# Side-chain changes in a minibinder for a Solirubrobacter methyltransferase

The target is a methyltransferase family protein from Solirubrobacter.

Target sequence: MSAKRLCDVGKDKEGLSPFILGVMDDGAIQALRDLYSDLEIDGRVLDLGGHGYEHFEVPPDALVVLDGDESARLPYADAEFDDVVLLLGPPQKKPKQRLEDVARVLKPGGHLVCSFVGGADDAGRVRKLRQYFDGSPWFSGAESDLRTSLTGSGDRLWAVWATRRP

Starting binder sequence: MKKKVKETKKKLKELKEEHEEEFDKKAKELAEKGLLNSEEFNKVLDELIDEILEKNPDINPKHAYFFFRWKFLFKVKKYYKELQ

The predicted pose of the binder on its target:
Amino acid sequence: MSAKRLCDVGKDKEGLSPFILGVMDDGAIQALRDLYSDLEIDGRVLDLGGHGYEHFEVPPDALVVLDGDESARLPYADAEFDDVVLLLGPPQKKPKQRLEDVARVLKPGGHLVCSFVGGADDAGRVRKLRQYFDGSPWFSGAESDLRTSLTGSGDRLWAVWATRRP
Amino acid sequence: MKKKVKETKKKLKELKEEHEEEFDKKAKELAEKGLLNSEEFNKVLDELIDEILEKNPDINPKHAYFFFRWKFLFKVKKYYKELQ
Repeated sequence: MSAKRLCDVGKDKEGLSPFILGVMDDGAIQALRDLYSDLEIDGRVLDLGGHGYEHFEVPPDALVVLDGDESARLPYADAEFDDVVLLLGPPQKKPKQRLEDVARVLKPGGHLVCSFVGGADDAGRVRKLRQYFDGSPWFSGAESDLRTSLTGSGDRLWAVWATRRP
Repeated sequence: MKKKVKETKKKLKELKEEHEEEFDKKAKELAEKGLLNSEEFNKVLDELIDEILEKNPDINPKHAYFFFRWKFLFKVKKYYKELQ
């Protein structure tokens, strides 16, 4: 009942994604909405593995959602997007290759925000993402945070983000 | 340009606080009826947002819609669970 009706509610105004998602709890979704607002994610945004406009308190001007694509090269032009958001599923086999192509499609000065829902034992995954960004020729200013650890929920939102170099 | 997300969010939060009682009342009414279908939800939501936009013509209707849709849906779900 509710999950299907939630997906149907208010969808398709101006080409919005129909998925508000039952895969994240409401607290994790709100934490993600707060993070994107804090980072001022807006403009033309690429949403990799995300679930559409419901993850934004203030929707970006244009949202392009690509879900399930594991292609070596994203089907977008160089510097097409103002920001890129990447909601990670299970650990990827070759995350470096995907992140390098994200750098290609992301405008200089834009944010790449990587996030995932996981437990407290996911710090190693955050560390690996930080190591990639810290050594990257394409990204700078890496930061990480555990956004929902103080809520008492079973699930927590981990995030690592960085800025595309000039 | 990505200049006003925080400013827009702040304004929408202020409007949410100003209209909190009306949103709560309508969400409780929908939950009590057991009406979680998209037609009645959207009708009630649109009426609430239209009143706000009439008094605040500087607000982007798309921003208001997606901000209040999430908040209103959350309230309806909350009251619906409390009635179970």

All structures and outcomes here are computed predictions, not experimental measurements.

## Trial 1: K to I at position 71

Problem: What does K to I at position 71 do in the binder's third helix?

Solution: Computed binding goes down, and the starting design remains the template, the best design so far. K71 hydrogen-bonds to target Q30 and forms a salt bridge with E57, despite lying near the positive R33. Isoleucine can make neither bond, which may explain why no reliable pose emerges.

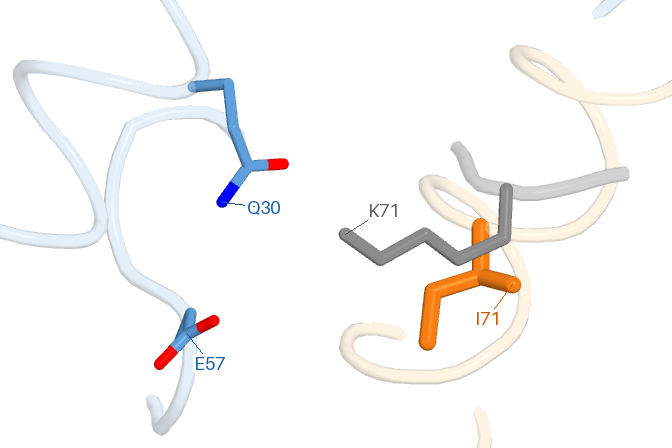
K to I at position 71 near target Q30 and E57, with the old side chain gray, the new one orange and target residues blue. Each close-up shows one of several predicted models, with close polar atoms joined by dashes; the description keeps to bonds found in a majority of the models.

## Trial 2: F to V at position 41, R to E at position 69

Problem: How do F to V at position 41 and R to E at position 69 fare together?

Solution: The modelled interaction gets much weaker, with no dependable pose. F41, in the second helix, has no stable target contact, while R69, in the third, pairs with target E54. Glutamate would probably repel E54, but neither change is isolated here.

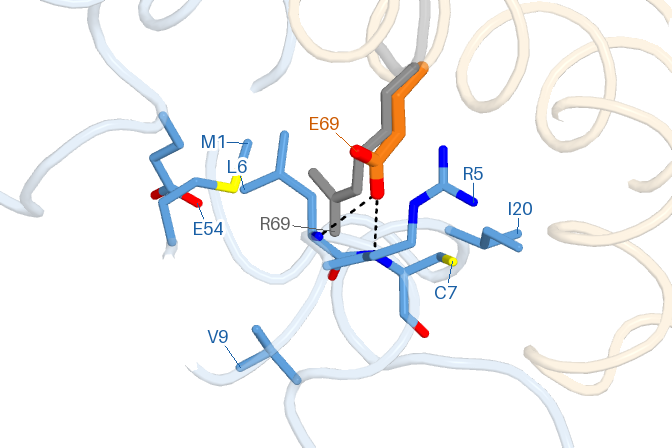
R to E at position 69, with target residues including I20 and E54.

## Trial 3: T to M at position 8

Problem: What follows from T to M at position 8, in the first helix?

Solution: Computed binding drops sharply. T8 rests against target V58, whereas the methionine variant cannot be placed with confidence. The longer side chain may not fit.

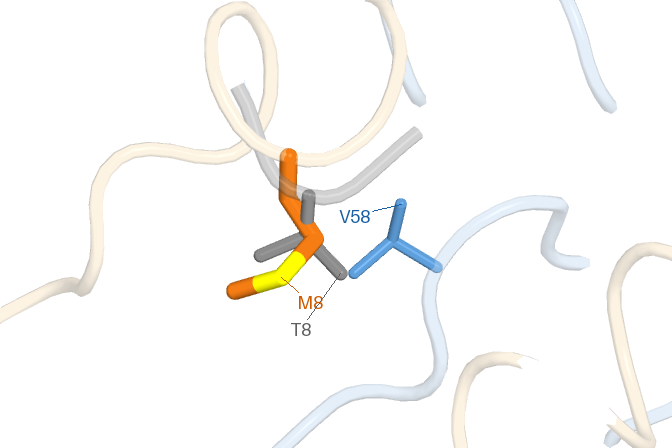
T to M at position 8 beside target V58.

## Trial 4: R to Q at position 69

Problem: What happens with R to Q at position 69?

Solution: The design is far less likely to bind, by the model, and its pose is uncertain. Glutamine, like glutamate, cannot keep the salt bridge to target E54. Since a neutral replacement also does poorly, the positive charge itself appears to matter.

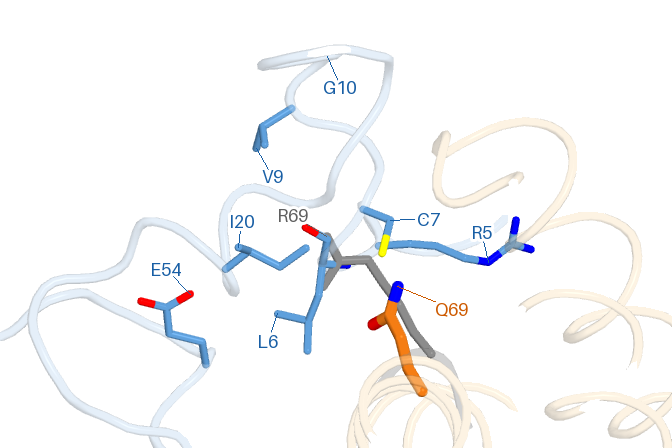
R to Q at position 69, with target residues including I20 and E54.

## Trial 5: D to E at position 46

Problem: Does D to E at position 46, in the second helix, make a difference?

Solution: Computed binding stays about level, and the template stands. D46 has no consistent target contact. The longer glutamate keeps the charge and only grazes target A3 in a shifted pose.

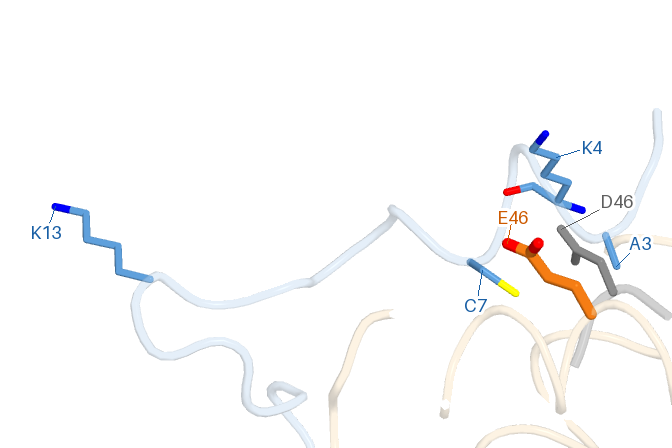
D to E at position 46 near target A3, K4, C7 and K13.

## Trial 6: K to R at position 2

Problem: What is the effect of K to R at position 2, at the binder's N-terminal end?

Solution: The modelled interaction is essentially unchanged, so the change is not kept. K2 lies against target D42 and forms a salt bridge with D83, while R2 holds no lasting contact. Those lysine contacts therefore seem dispensable.

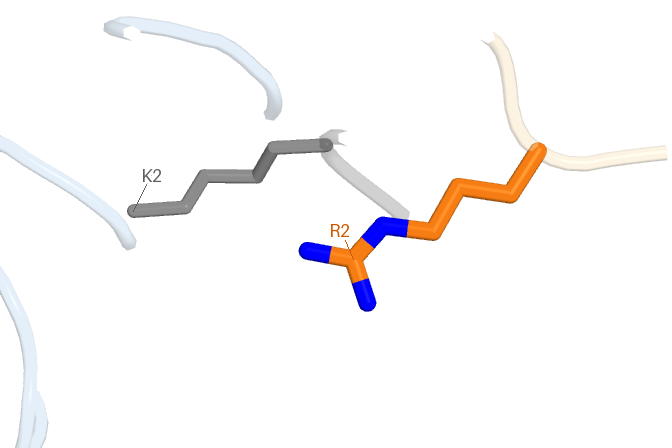
K to R at position 2, with the old binder overlaid on the new pose and no target residue close enough to draw.

## Trial 7: F to Y at position 66, K to H at position 71

Problem: What comes of combining F to Y at position 66 with K to H at position 71, both in the third helix?

Solution: Computed binding goes up, and this becomes the template. Y66 keeps the phenylalanine's packing against target Y53 and P59 but leaves L16. H71 hydrogen-bonds to target E57 in place of the salt bridge, and both the Q30 bond and the like-charge pairing with R33 disappear. The pose shifts, and binder K62 gains a hydrogen bond to the target's D61 backbone.

Unlike isoleucine, histidine may ease repulsion while retaining a polar link, but neither change can be credited alone.

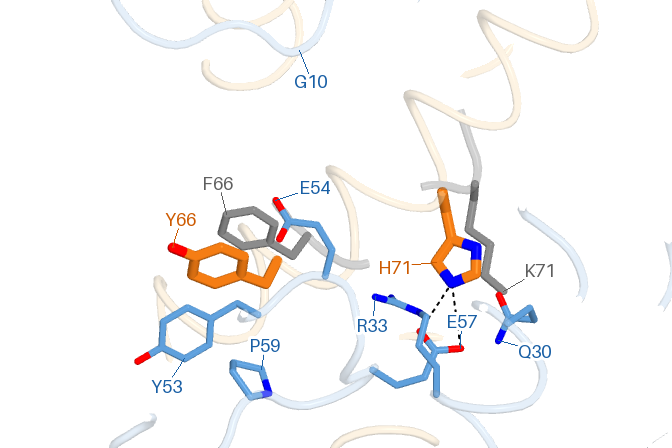
F to Y at position 66 and K to H at position 71, with target Q30, R33, Y53, E57 and P59.

## Trial 8: V to Y at position 5

Problem: How does the first helix respond to V to Y at position 5?

Solution: The modelled interaction weakens greatly. V5 nestles among target S37, E40, D42 and V58, with a backbone hydrogen bond to E40. Tyrosine retains only D42 and V58. As the pose moves, binder K6 gains a salt bridge to target E40 but loses D38, and binder T8 leaves V58. The ring is probably too bulky.

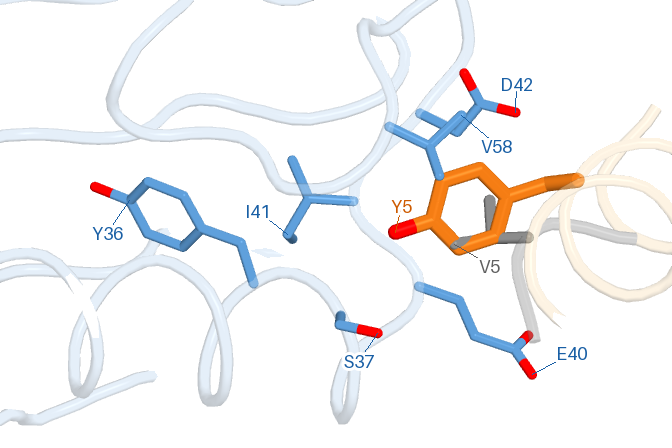
V to Y at position 5 among target S37, E40, D42 and V58.

## Trial 9: K to R at position 9

Problem: What does K to R at position 9 do in the same helix?

Solution: Computed binding falls steeply. K9 forms a salt bridge with target D34 and packs against S37 and E57. Arginine keeps these and adds salt bridges to D38 and E57, but binder V5 loses its backbone hydrogen bond to target E40. That loss may matter, although the contacts do not fully explain the drop.

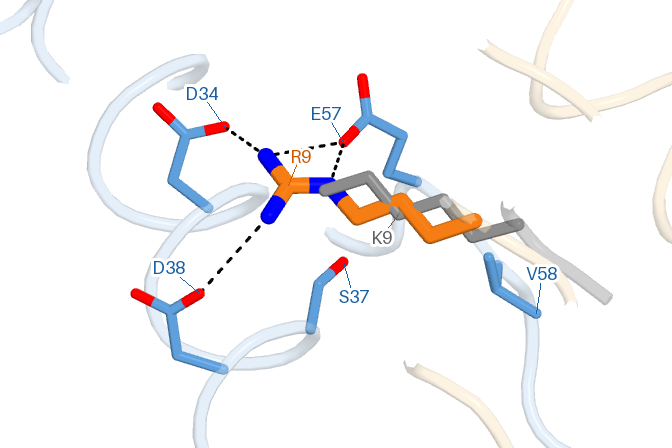
K to R at position 9 near target D34, S37, D38 and E57.

## Trial 10: S to P at position 38

Problem: What about S to P at position 38, in a binder loop?

Solution: By the model, the design is much less likely to bind. S38 sits against target V9, whereas proline only brushes S17 in an altered pose. Its rigid backbone may reshape the loop.

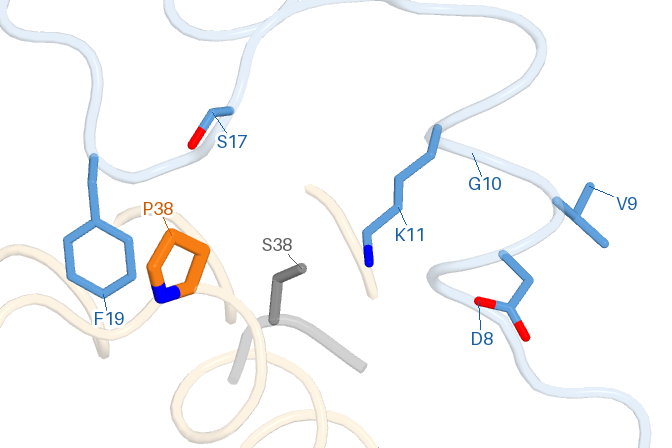
S to P at position 38 near target V9, S17 and F19.

## Trial 11: L to A at position 73

Problem: How does L to A at position 73, in the third helix, turn out?

Solution: The modelled interaction gets stronger, giving a new template. L73 touches target V9, while A73 meets P18 and F19 in a shifted pose. Binder F41 now reaches target F19, and binder R69 and W70 reach P18. The smaller side chain plausibly lets this target loop settle closer.

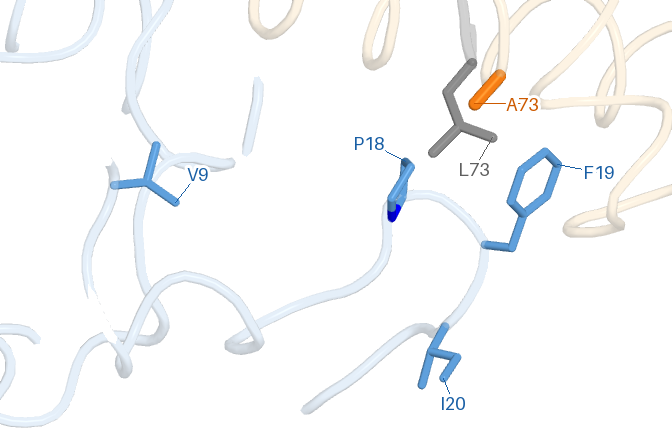
L to A at position 73 with target V9, P18, F19 and I20.

## Trial 12: K to R at position 4

Problem: What results from K to R at position 4, in the first helix?

Solution: The design is more likely to bind, by the model, and becomes the template. K4 scarcely meets target E40. R4 makes a backbone hydrogen bond with it and salt bridges with D42 and D61. Arginine's broad, charged tip seems well suited to bridging these acidic residues.

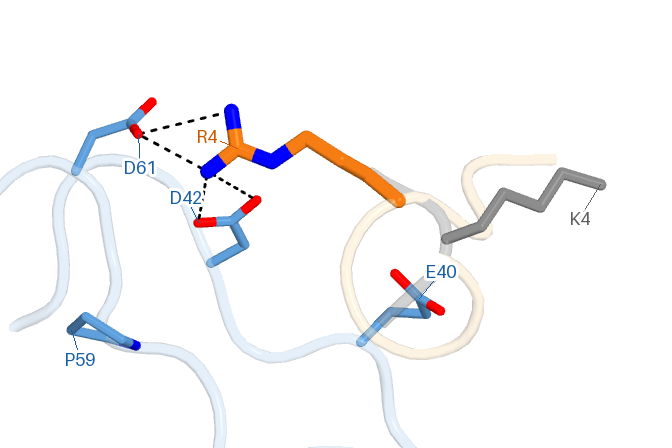
K to R at position 4 near target E40, D42 and D61.

## Trial 13: Y to R at position 65, F to L at position 67

Problem: How does the third helix take Y to R at position 65 together with F to L at position 67?

Solution: Computed binding goes far down, leaving no trustworthy pose. In the template, Y65 packs against target K11 and F67 against E57. Arginine might repel K11, and leucine offers less surface, but this trial cannot separate the effects.

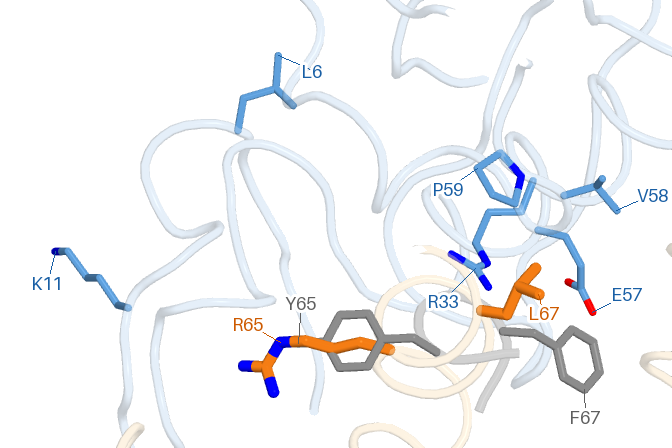
Y to R at position 65 and F to L at position 67, with target residues including K11 and E57.

## Trial 14: F to L at position 67

Problem: What does F to L at position 67 do alone?

Solution: The modelled interaction gets far weaker, again without a reliable pose. Leucine apparently cannot replace the flat ring lying against target E57. This change could account for the previous result, so the effect of arginine at binder position 65 remains unknown.

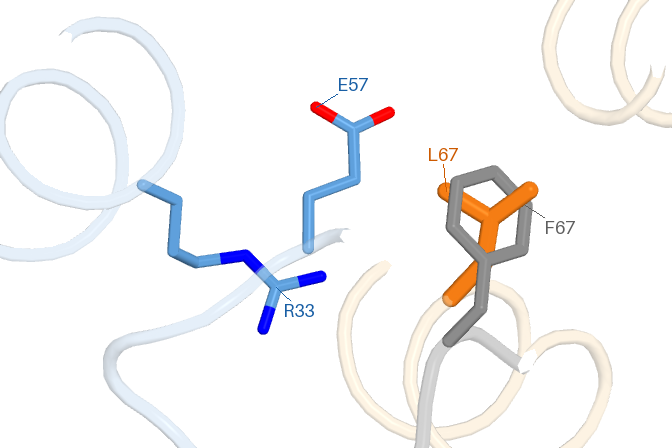
F to L at position 67 beside target R33 and E57.

## Trial 15: R to F at position 4, H to R at position 63

Problem: What happens when R to F at position 4 accompanies H to R at position 63?

Solution: Binding becomes much less likely, by the model, and the pose is unresolved. Phenylalanine cannot form R4's salt bridges to target D42 and D61. In the third helix, arginine may disturb H63's packing against target V58 and P59. Either change, or both, could be responsible.

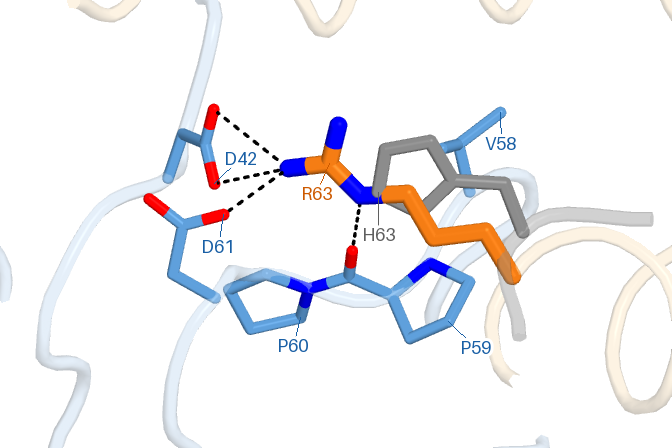
H to R at position 63, with target residues including V58 and P59.

## Trial 16: K to R at position 9, N to V at position 37

Problem: How do K to R at position 9 and N to V at position 37 behave together?

Solution: Computed binding declines sharply. R9 again adds salt bridges to target D38 and E57. Binder K6 gains one to target E40, but binder R4, V5 and K6 all lose their backbone hydrogen bonds to it. In the binder loop, V37 touches target S17 but lacks N37's hydrogen bond to it and packing against F19. Trial 9 makes arginine a suspect, though valine's share is unknown.

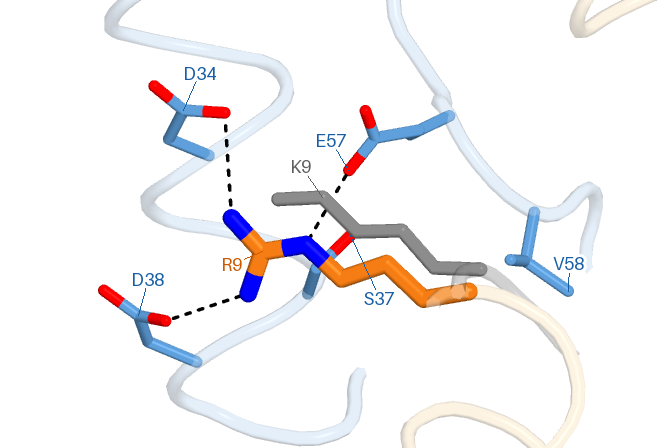
K to R at position 9 with target D34, S37, D38 and E57.

## What the target wants

The best design comes from trial 12 and is far more likely to bind than the start, by the model, with a confidently predicted interface. It carries K to R at position 4, F to Y at position 66, K to H at position 71 and L to A at position 73.

Final binder sequence: MKKRVKETKKKLKELKEEHEEEFDKKAKELAEKGLLNSEEFNKVLDELIDEILEKNPDINPKHAYYFFRWHFAFKVKKYYKELQ

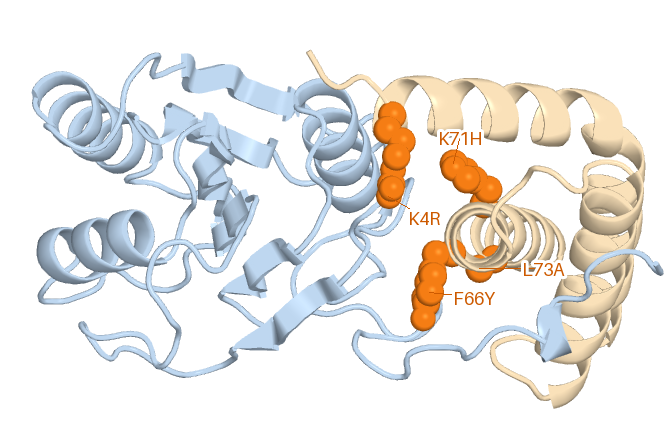
The final complex, with the target pale blue, the binder pale orange and side chains that differ from the start as orange spheres.

In the binder's first helix, the predictions favor arginine at 4 for target D42 and D61, compact V5 and T8 against target V58, and lysine at 9 for target D34, with the backbone bonds to target E40 intact.

In the third helix, they favor an aromatic ring at 67 against target E57, positive R69 for target E54, and small A73 beside target P18 and F19. Y66 and H71 are favored as a pair, with 71 offering target E57 a polar partner. Binder W70 also makes broad contact, but is never varied.

The predictions argue against bulky replacements at binder positions 5 and 8, arginine at 9 despite its extra salt bridges, proline at 38, leucine at 67, loss of positive charge at 69 and isoleucine at 71.